Scientist: How does the starting minibinder sit on its target, the sulfurtransferase-like selenium metabolism protein YedF from the Terrabacteria group?

Target: MKHTQGERNLKMSGKVVCIATDKMGHGNDELGSKLMKAFVYALTEAEELPSHVLLYNGGAYLSQEGAETVEDLKKLEEKGVEILTCGTCTEFFNISETVAVGAITNMYEIVEICTEADSVIRP

Starting design: GESGLTPAQRVDVLFERHGTRIDQRMPLPEAIAKYERKIRANERSQESPTYSEEEKAFDRAMREKNLARLRELRALQ

Predicted structure:
Amino acid sequence: MKHTQGERNLKMSGKVVCIATDKMGHGNDELGSKLMKAFVYALTEAEELPSHVLLYNGGAYLSQEGAETVEDLKKLEEKGVEILTCGTCTEFFNISETVAVGAITNMYEIVEICTEADSVIRP
Amino acid sequence: GESGLTPAQRVDVLFERHGTRIDQRMPLPEAIAKYERKIRANERSQESPTYSEEEKAFDRAMREKNLARLRELRALQ
């Protein structure tokens, strides 16, 4: 379905994606990791891109150097999607130095982005 | 884990690895608003009851980097 009204910025929607884990869903961890990789890849092909991808807790590992999701997150970033990883999380896990894509954020920015969003997607 | 690095040094490493290239492709008013938001968030953590002193130090260093970028963006207006 096409949205033409007020959709001049369809590529930069009011949608925000929040990823709290590197394993999509509960059950099998290997499958969950595969599903999360697939979700991020499929997001790069979406007709309507989110304005932000917010990574926290286990999701902070998706932006880590060496993670299979880094190249797709870079693709989203090149298309104008802001990739933000929670600094409390990267400091807790000792991975702040090796964030490979996007920028580090804090909970105050995360809350502001989420409360101003039209919708929040949590995979 | 990073032995011997302070929060400010960890922020320096982060910024050396990643520039701010993404904002070079967005309209300037949007880029400026983005960094103003980031600086506000960095400032709010300083009074937070849930942020440790180490987390606040990390955010102070982040604030300085975001301010530097905001100054560059404003110079383009």
């Amino acid at each position: 379905m096409k949205h033409t009204q007020g959709e001049r910025n369809l590529k930069m929607s009011g949608k925000v994606v929040c990823i709290a884990t590197d394993k999509m869903g509960h059950g099998n961890d290997e499958l969950g990791s595969k599903l999360m990789k697939a979700f991020v890849y499929a997001l790069t092909e979406a007709e309507e891109l989110p304005s932000h991808v917010l990574l926290y807790n286990g999701g902070a590992y998706l932006s880590q150097e060496g993670a299979e999701t880094v190249e797709d997150l870079k693709k989203l970033e090149e298309k104008g999607v802001e990739i933000l990883t929670c600094g409390t999380c990267t400091e807790f896990f000792n991975i702040s130095e090796t964030v490979a894509v996007g920028a580090i954020t804090n909970m105050y920015e995360i809350v502001e982005i989420c409360t101003e969003a039209d919708s929040v997607i949590r995979p | 884990g990073e032995s011997g690095l302070t929060p400010a040094q960890r922020v320096d490493v982060l910024f050396e690895r990643h520039g701010t290239r993404i904002d070079q492709r967005m309209p300037l008013p949007e880029a400026i608003a983005k960094y103003e938001r980031k600086i506000r968030a960095n400032e709010r953590s300083q009074e937070s009851p849930t942020y440790s002193e180490e987390e606040k130090a990390f955010d102070r260093a982040m604030r300085e980097k975001n301010l530097a970028r905001l100054r560059e963006l404003r110079a383009l207006q």

Colleague: Binder helix 3 sets Arg37, Lys38 and Arg40 against an acidic patch, the target's Glu82, Glu109 and Glu112, then runs past its Tyr108. Helix 4 covers target Ile104 and hydrogen-bonds to its Thr88 and Asn106, while helix 1 follows the target loop around Glu97. All structures and binding changes here are computed predictions, unconfirmed by measurement.

Scientist: What do the binder edits p.Glu2Leu and p.Lys38Glu do together?

Colleague: They are predicted to be neutral. Leu2, in the opening loop, meets target Glu97, while position 38 swaps salt bridges to target Glu82 and Glu109 for a like charge beside them. The effects might offset each other, but neither is isolated.

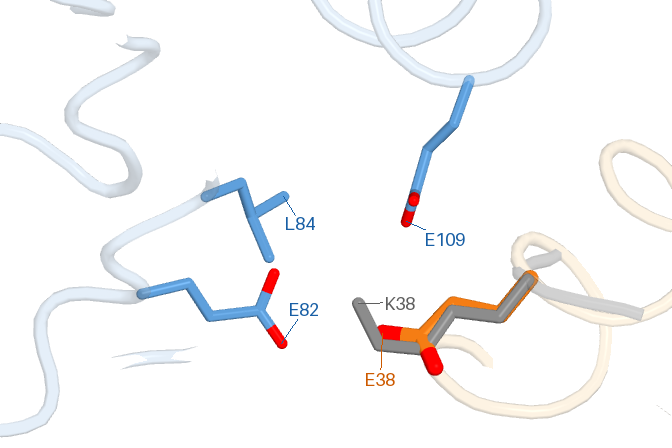
Binder p.Lys38Glu near target Glu82 and Glu109, with the old side chain gray, the new one orange and target residues blue. Only one of the repeated predictions is pictured each time, with dashes for its possible hydrogen bonds; the description keeps to bonds found in a majority of the models.

Scientist: And p.Leu5Asn with p.Lys38Arg?

Colleague: That design ranks about level with the start. Arginine preserves the salt bridges at 38, but loop residue 5 leaves target Glu97. The pose shifts, with helix 3 gaining contacts and helix 1 losing some.

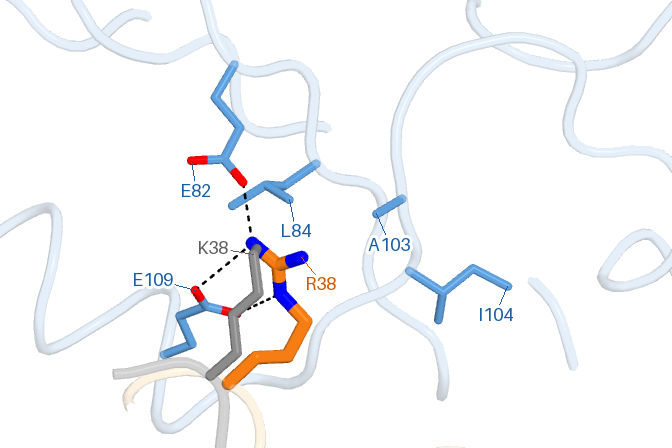
Binder p.Lys38Arg with target Glu82 and Glu109.

Scientist: What about p.Arg37Tyr with p.Phe58Ser?

Colleague: The pair ranks worse. Tyrosine hydrogen-bonds to the backbone of target Ile113 but forfeits salt bridges to its Glu82 and Glu109. In helix 4, serine gives up most of phenylalanine's contact with target Glu91, Ser96 and Ile104. Either edit could be responsible.

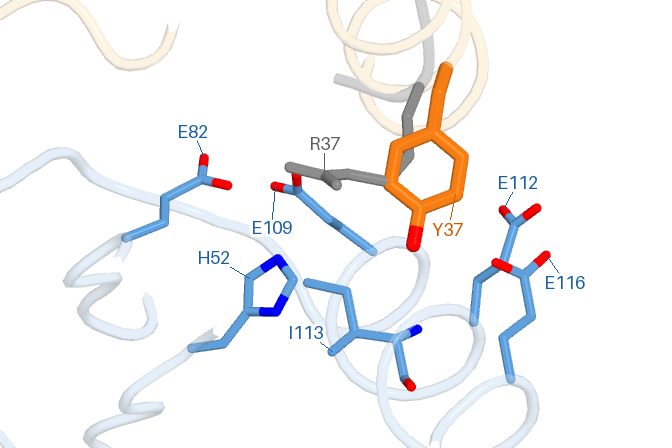
Binder p.Arg37Tyr among target Glu82, Glu109 and Ile113.

Scientist: How does p.Phe58Gly fare alone?

Colleague: It is predicted to be neutral, although glycine keeps none of the ring's contacts. That suggests, without proving, that the previous design suffered from losing binder Arg37.

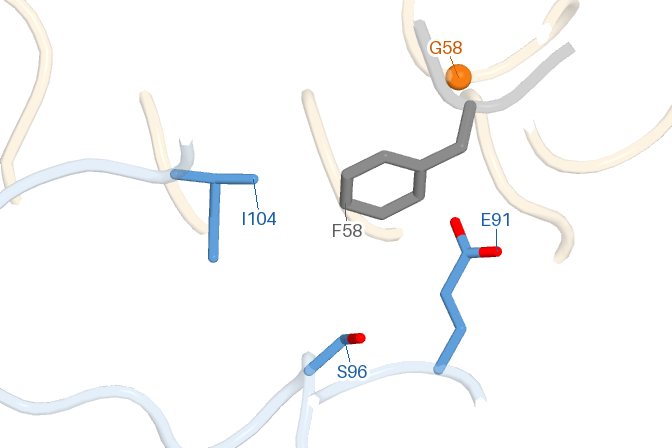
Binder p.Phe58Gly with target Glu91, Ser96 and Ile104.

Scientist: And next door, p.Asp59Leu?

Colleague: That design is far less likely to bind, by the model. Leucine cannot make aspartate's hydrogen bond to target Asn106. Binder Ala41 also loses its backbone bond to that asparagine, and binder Arg37 changes salt-bridge partners, so the aspartate probably helps position both helices.

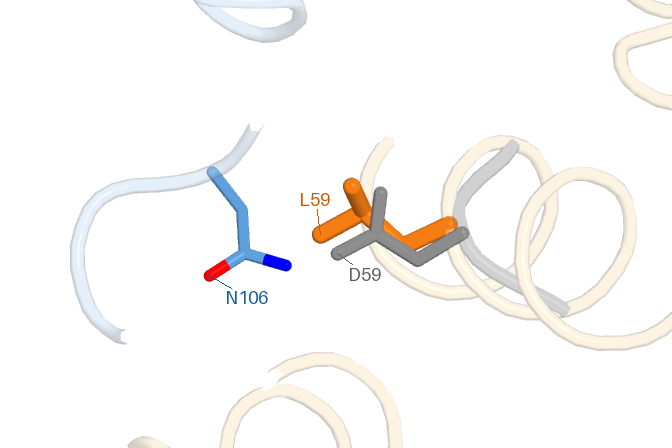
Binder p.Asp59Leu beside target Asn106.

Scientist: What does p.His18Trp do in helix 1?

Colleague: The ranking hardly moves. Histidine lies against target Val99 and Ala100 and hydrogen-bonds to the valine's backbone, whereas the bulkier tryptophan finds no lasting contact.

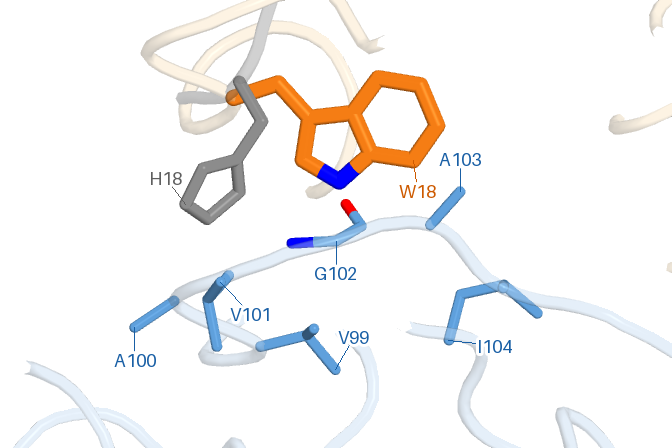
Binder p.His18Trp near target Val99 and Ala100.

Scientist: And p.Ile22Leu in helix 2?

Colleague: It is predicted to be neutral. Contact with target Gly80 and Glu82 gives way to a brush with its Gly102, suggesting that the isoleucine contributes little.

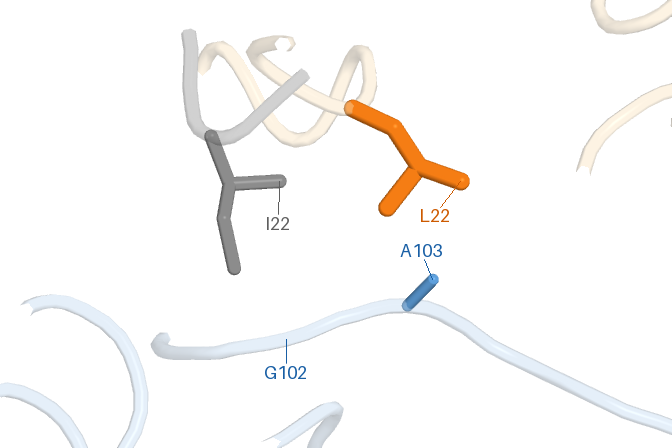
Binder p.Ile22Leu near target Gly102 and Ala103, with the old binder overlaid on the new pose.

Scientist: What about p.Val13Ala?

Colleague: It ranks much the same, so the start remains the best design so far. The shorter side chain in helix 1 only grazes target Glu97, where valine rests against it.

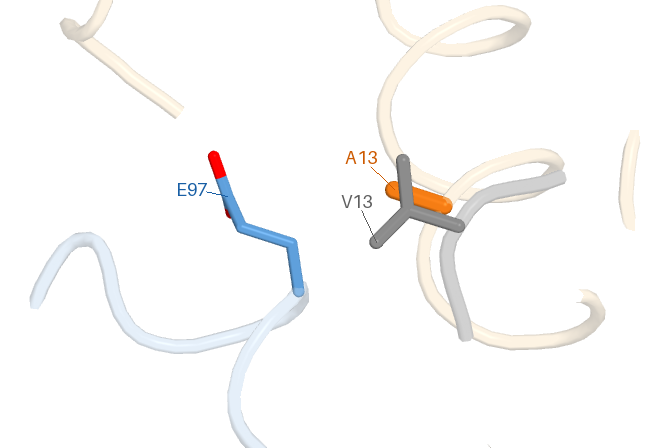
Binder p.Val13Ala beside target Glu97.

Scientist: How does p.His18Val fare?

Colleague: It ranks better and becomes the best design so far. Valine loses the hydrogen bond but stays against target Val99, and binder Arg17 gains contact with target Thr98. A compact nonpolar side chain may suit this hydrophobic stretch of loop better than histidine or a large tryptophan.

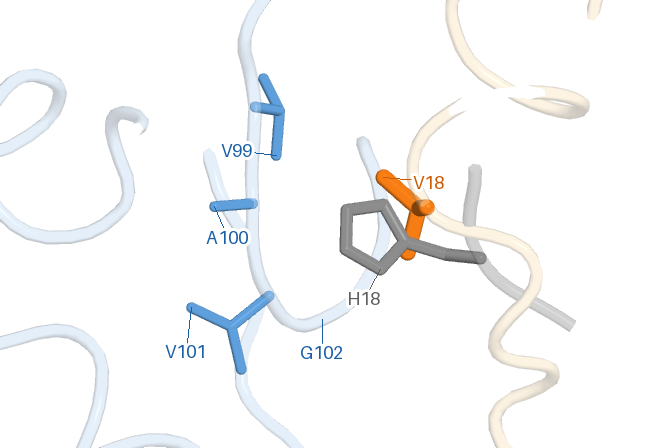
Binder p.His18Val with target Val99, Ala100 and Val101.

Scientist: With Val18 carried forward, what does p.Ile22Gln do?

Colleague: It is expected neither to help nor to hurt. Glutamine leaves target Glu82 and only skims its Glu77, Gly102 and Ala103, so this position seems to tolerate polar side chains too.

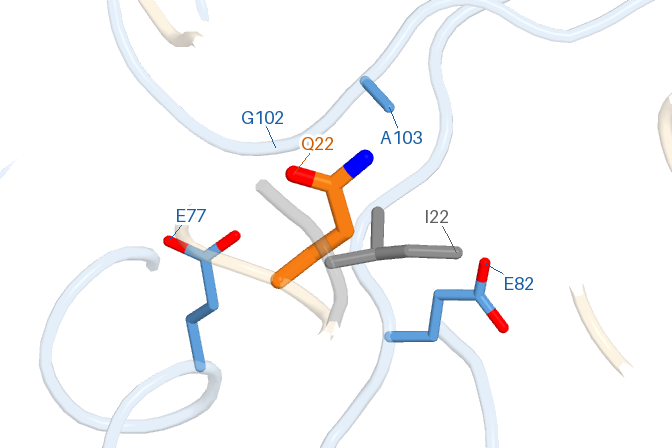
Binder p.Ile22Gln near target Glu77, Glu82 and Ala103.

Scientist: And p.Arg25His, in the loop after helix 2?

Colleague: This edit is predicted to be beneficial and is kept. Arginine scarcely reaches target Glu78, while histidine settles against it. Fit may matter more here than an opposite charge that forms no salt bridge.

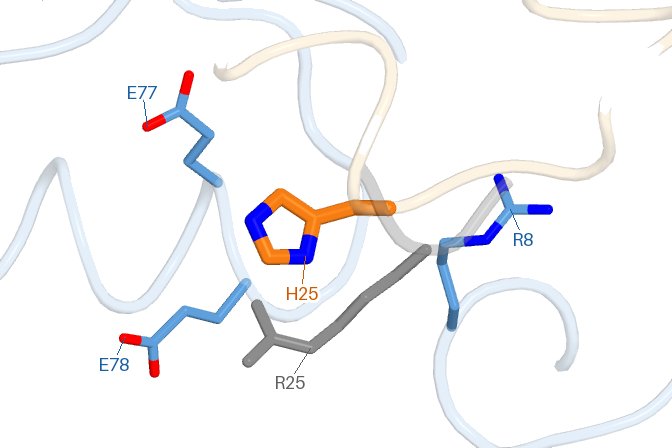
Binder p.Arg25His with target Glu77 and Glu78.

Scientist: What about p.Gly1His with p.Arg21His?

Colleague: The pair ranks level with the best design so far. The binder's first residue gains a hydrogen bond to target Asn94, while position 21 in helix 2 loses its salt bridge to target Glu77.

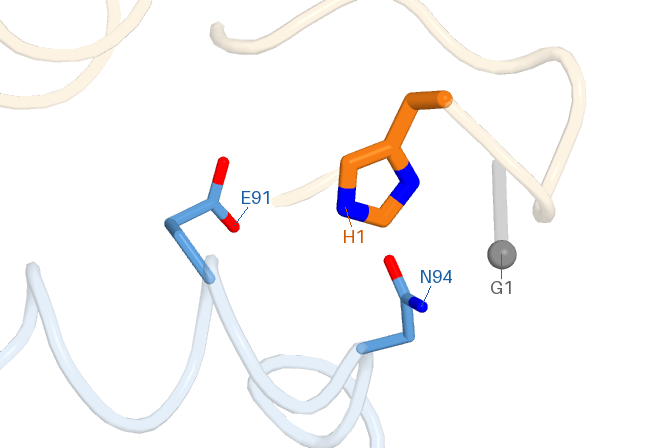
Binder p.Gly1His near target Glu91 and Asn94, with the old binder overlaid on the new pose.

Scientist: And p.Arg21Gln alone?

Colleague: It is predicted to be neutral. The same salt bridge goes, leaving only glancing contacts, so that charge pair appears dispensable.

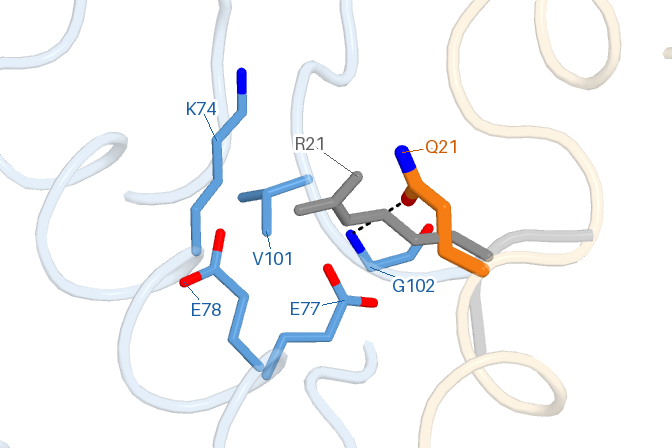
Binder p.Arg21Gln near target Glu77, Val101 and Gly102.

Scientist: What does p.Phe58Asp do?

Colleague: It is expected to hurt. Aspartate replaces the ring's contacts with a negative charge near target Glu91, and binder Met62 loses target Ile104. Since glycine is tolerated here in the starting design, repulsion is a likelier cause than lost bulk.

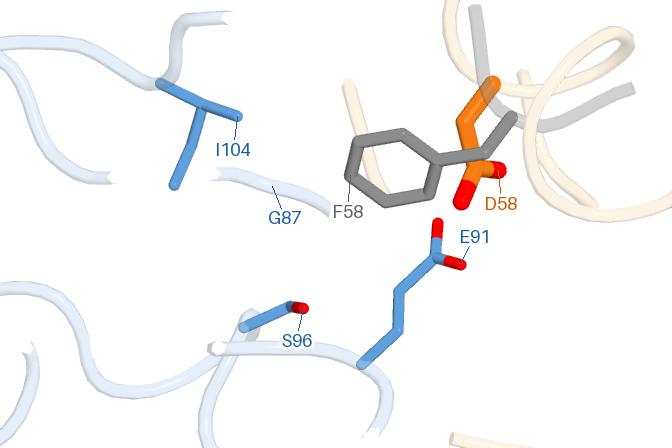
Binder p.Phe58Asp with target Glu91 and Ile104.

Scientist: How about p.Glu2Pro with p.Lys34Met?

Colleague: That design ranks higher and becomes the best design so far. Proline rests against target Asn94, which glutamate hardly reaches. Methionine in helix 3 stays against target Glu82 without lysine's salt bridge, and binder Arg17 gains target Val99. Closer nonpolar contact may help, but neither edit can be credited alone.

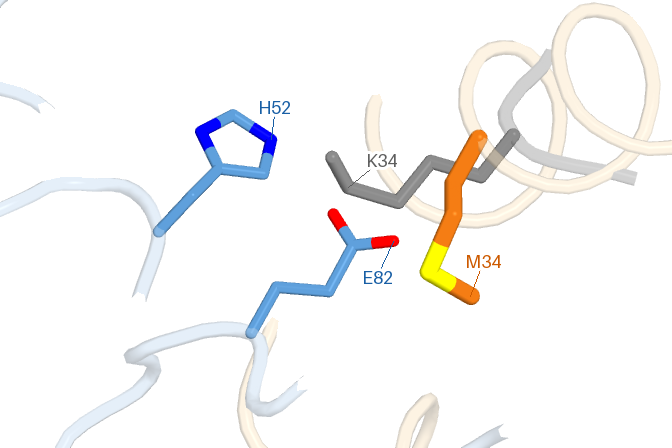
Binder p.Lys34Met beside target His52 and Glu82.

Scientist: With both carried forward, what does p.Gln24Lys do?

Colleague: The ranking is essentially unchanged. This helix 2 position loses its backbone hydrogen bond to target Arg8, and lysine finds no stable partner, so the bond seems to matter little.

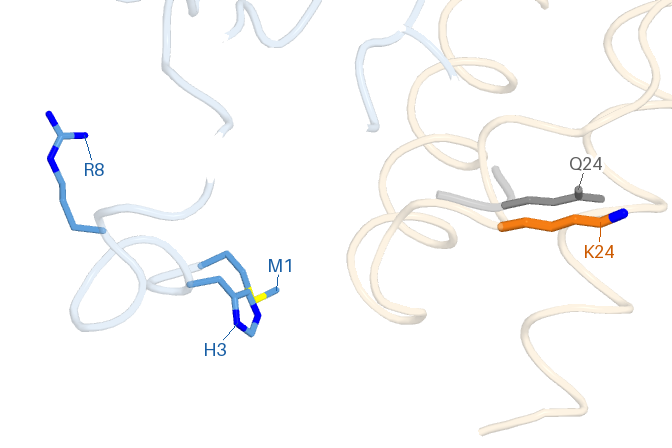
Binder p.Gln24Lys near target Met1, His3 and Arg8.

Scientist: And p.Tyr51Gln?

Colleague: It is predicted to be neutral. The loop tyrosine lies against target Asn106 and Tyr108 and hydrogen-bonds to the backbone of its Met107, while glutamine makes only faint contact. The contacts don't explain why this is tolerated.

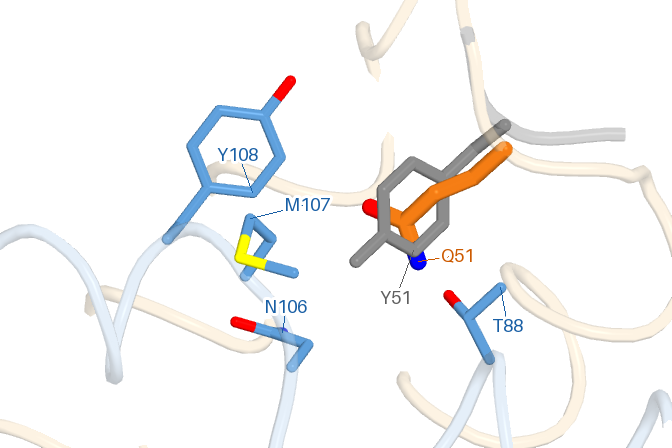
Binder p.Tyr51Gln with target Asn106, Met107 and Tyr108.

Scientist: What about p.Arg44Leu in helix 3?

Colleague: That design is about as likely to bind, by the model. Both side chains lean on target Tyr108, suggesting that the ring needs no charge from this position.

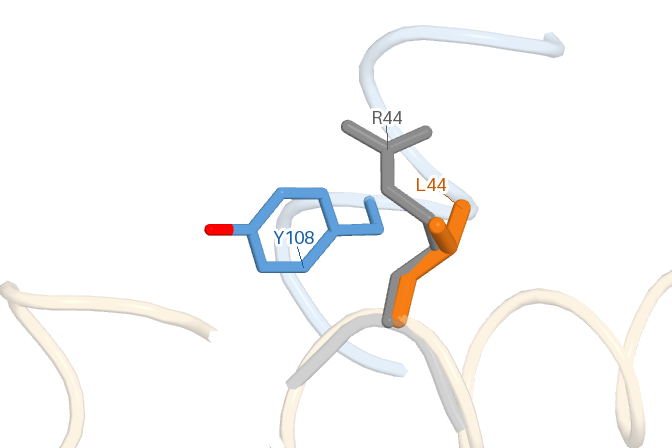
Binder p.Arg44Leu beside target Tyr108.

Scientist: And p.Glu55Asp in helix 4?

Colleague: It ranks about the same. Aspartate keeps the charge but is one carbon shorter, and the hydrogen bond to target Thr88 disappears at no evident cost.

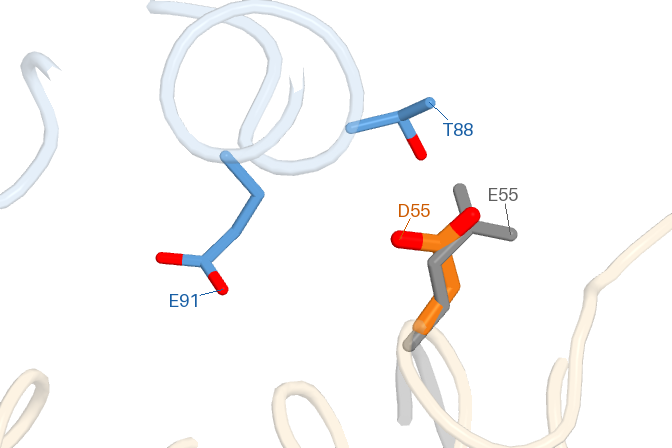
Binder p.Glu55Asp near target Thr88 and Glu91.

Scientist: Which design is best overall?

Colleague: The one carrying p.Glu2Pro, p.His18Val, p.Arg25His and p.Lys34Met. It ranks far better than the start, and its interface is predicted with confidence.

Final design: GPSGLTPAQRVDVLFERVGTRIDQHMPLPEAIAMYERKIRANERSQESPTYSEEEKAFDRAMREKNLARLRELRALQ

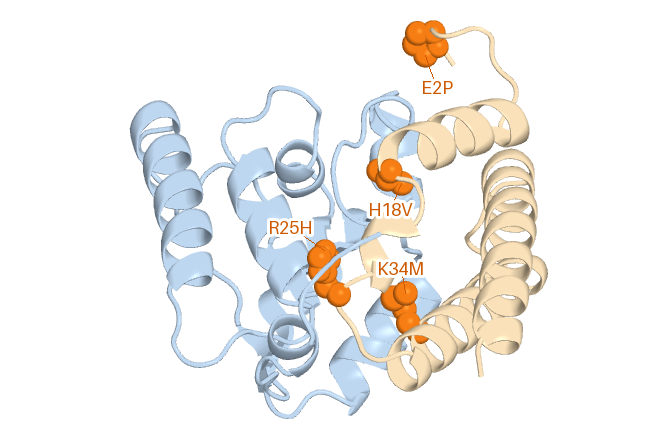
The final complex, with the target pale blue, the binder pale orange and side chains that differ from the start as orange spheres.

Scientist: So what does this target want from a binder?

Colleague: The predictions favor keeping binder Asp59 as a hydrogen-bond partner for target Asn106, and probably Arg37 as a positive charge facing the acidic patch, alongside binder Lys38 and Arg40. They also favor a compact nonpolar residue at binder position 18, histidine at 25 against target Glu78, and Pro2 together with Met34. Binder positions 13, 21, 22, 24, 44, 51 and 55 tolerate the replacements tried, so a visible contact need not be an important one. The changes to avoid, by the model, are leucine at 59, a negative charge at 58 beside target Glu91, and tyrosine at 37 combined with serine at 58.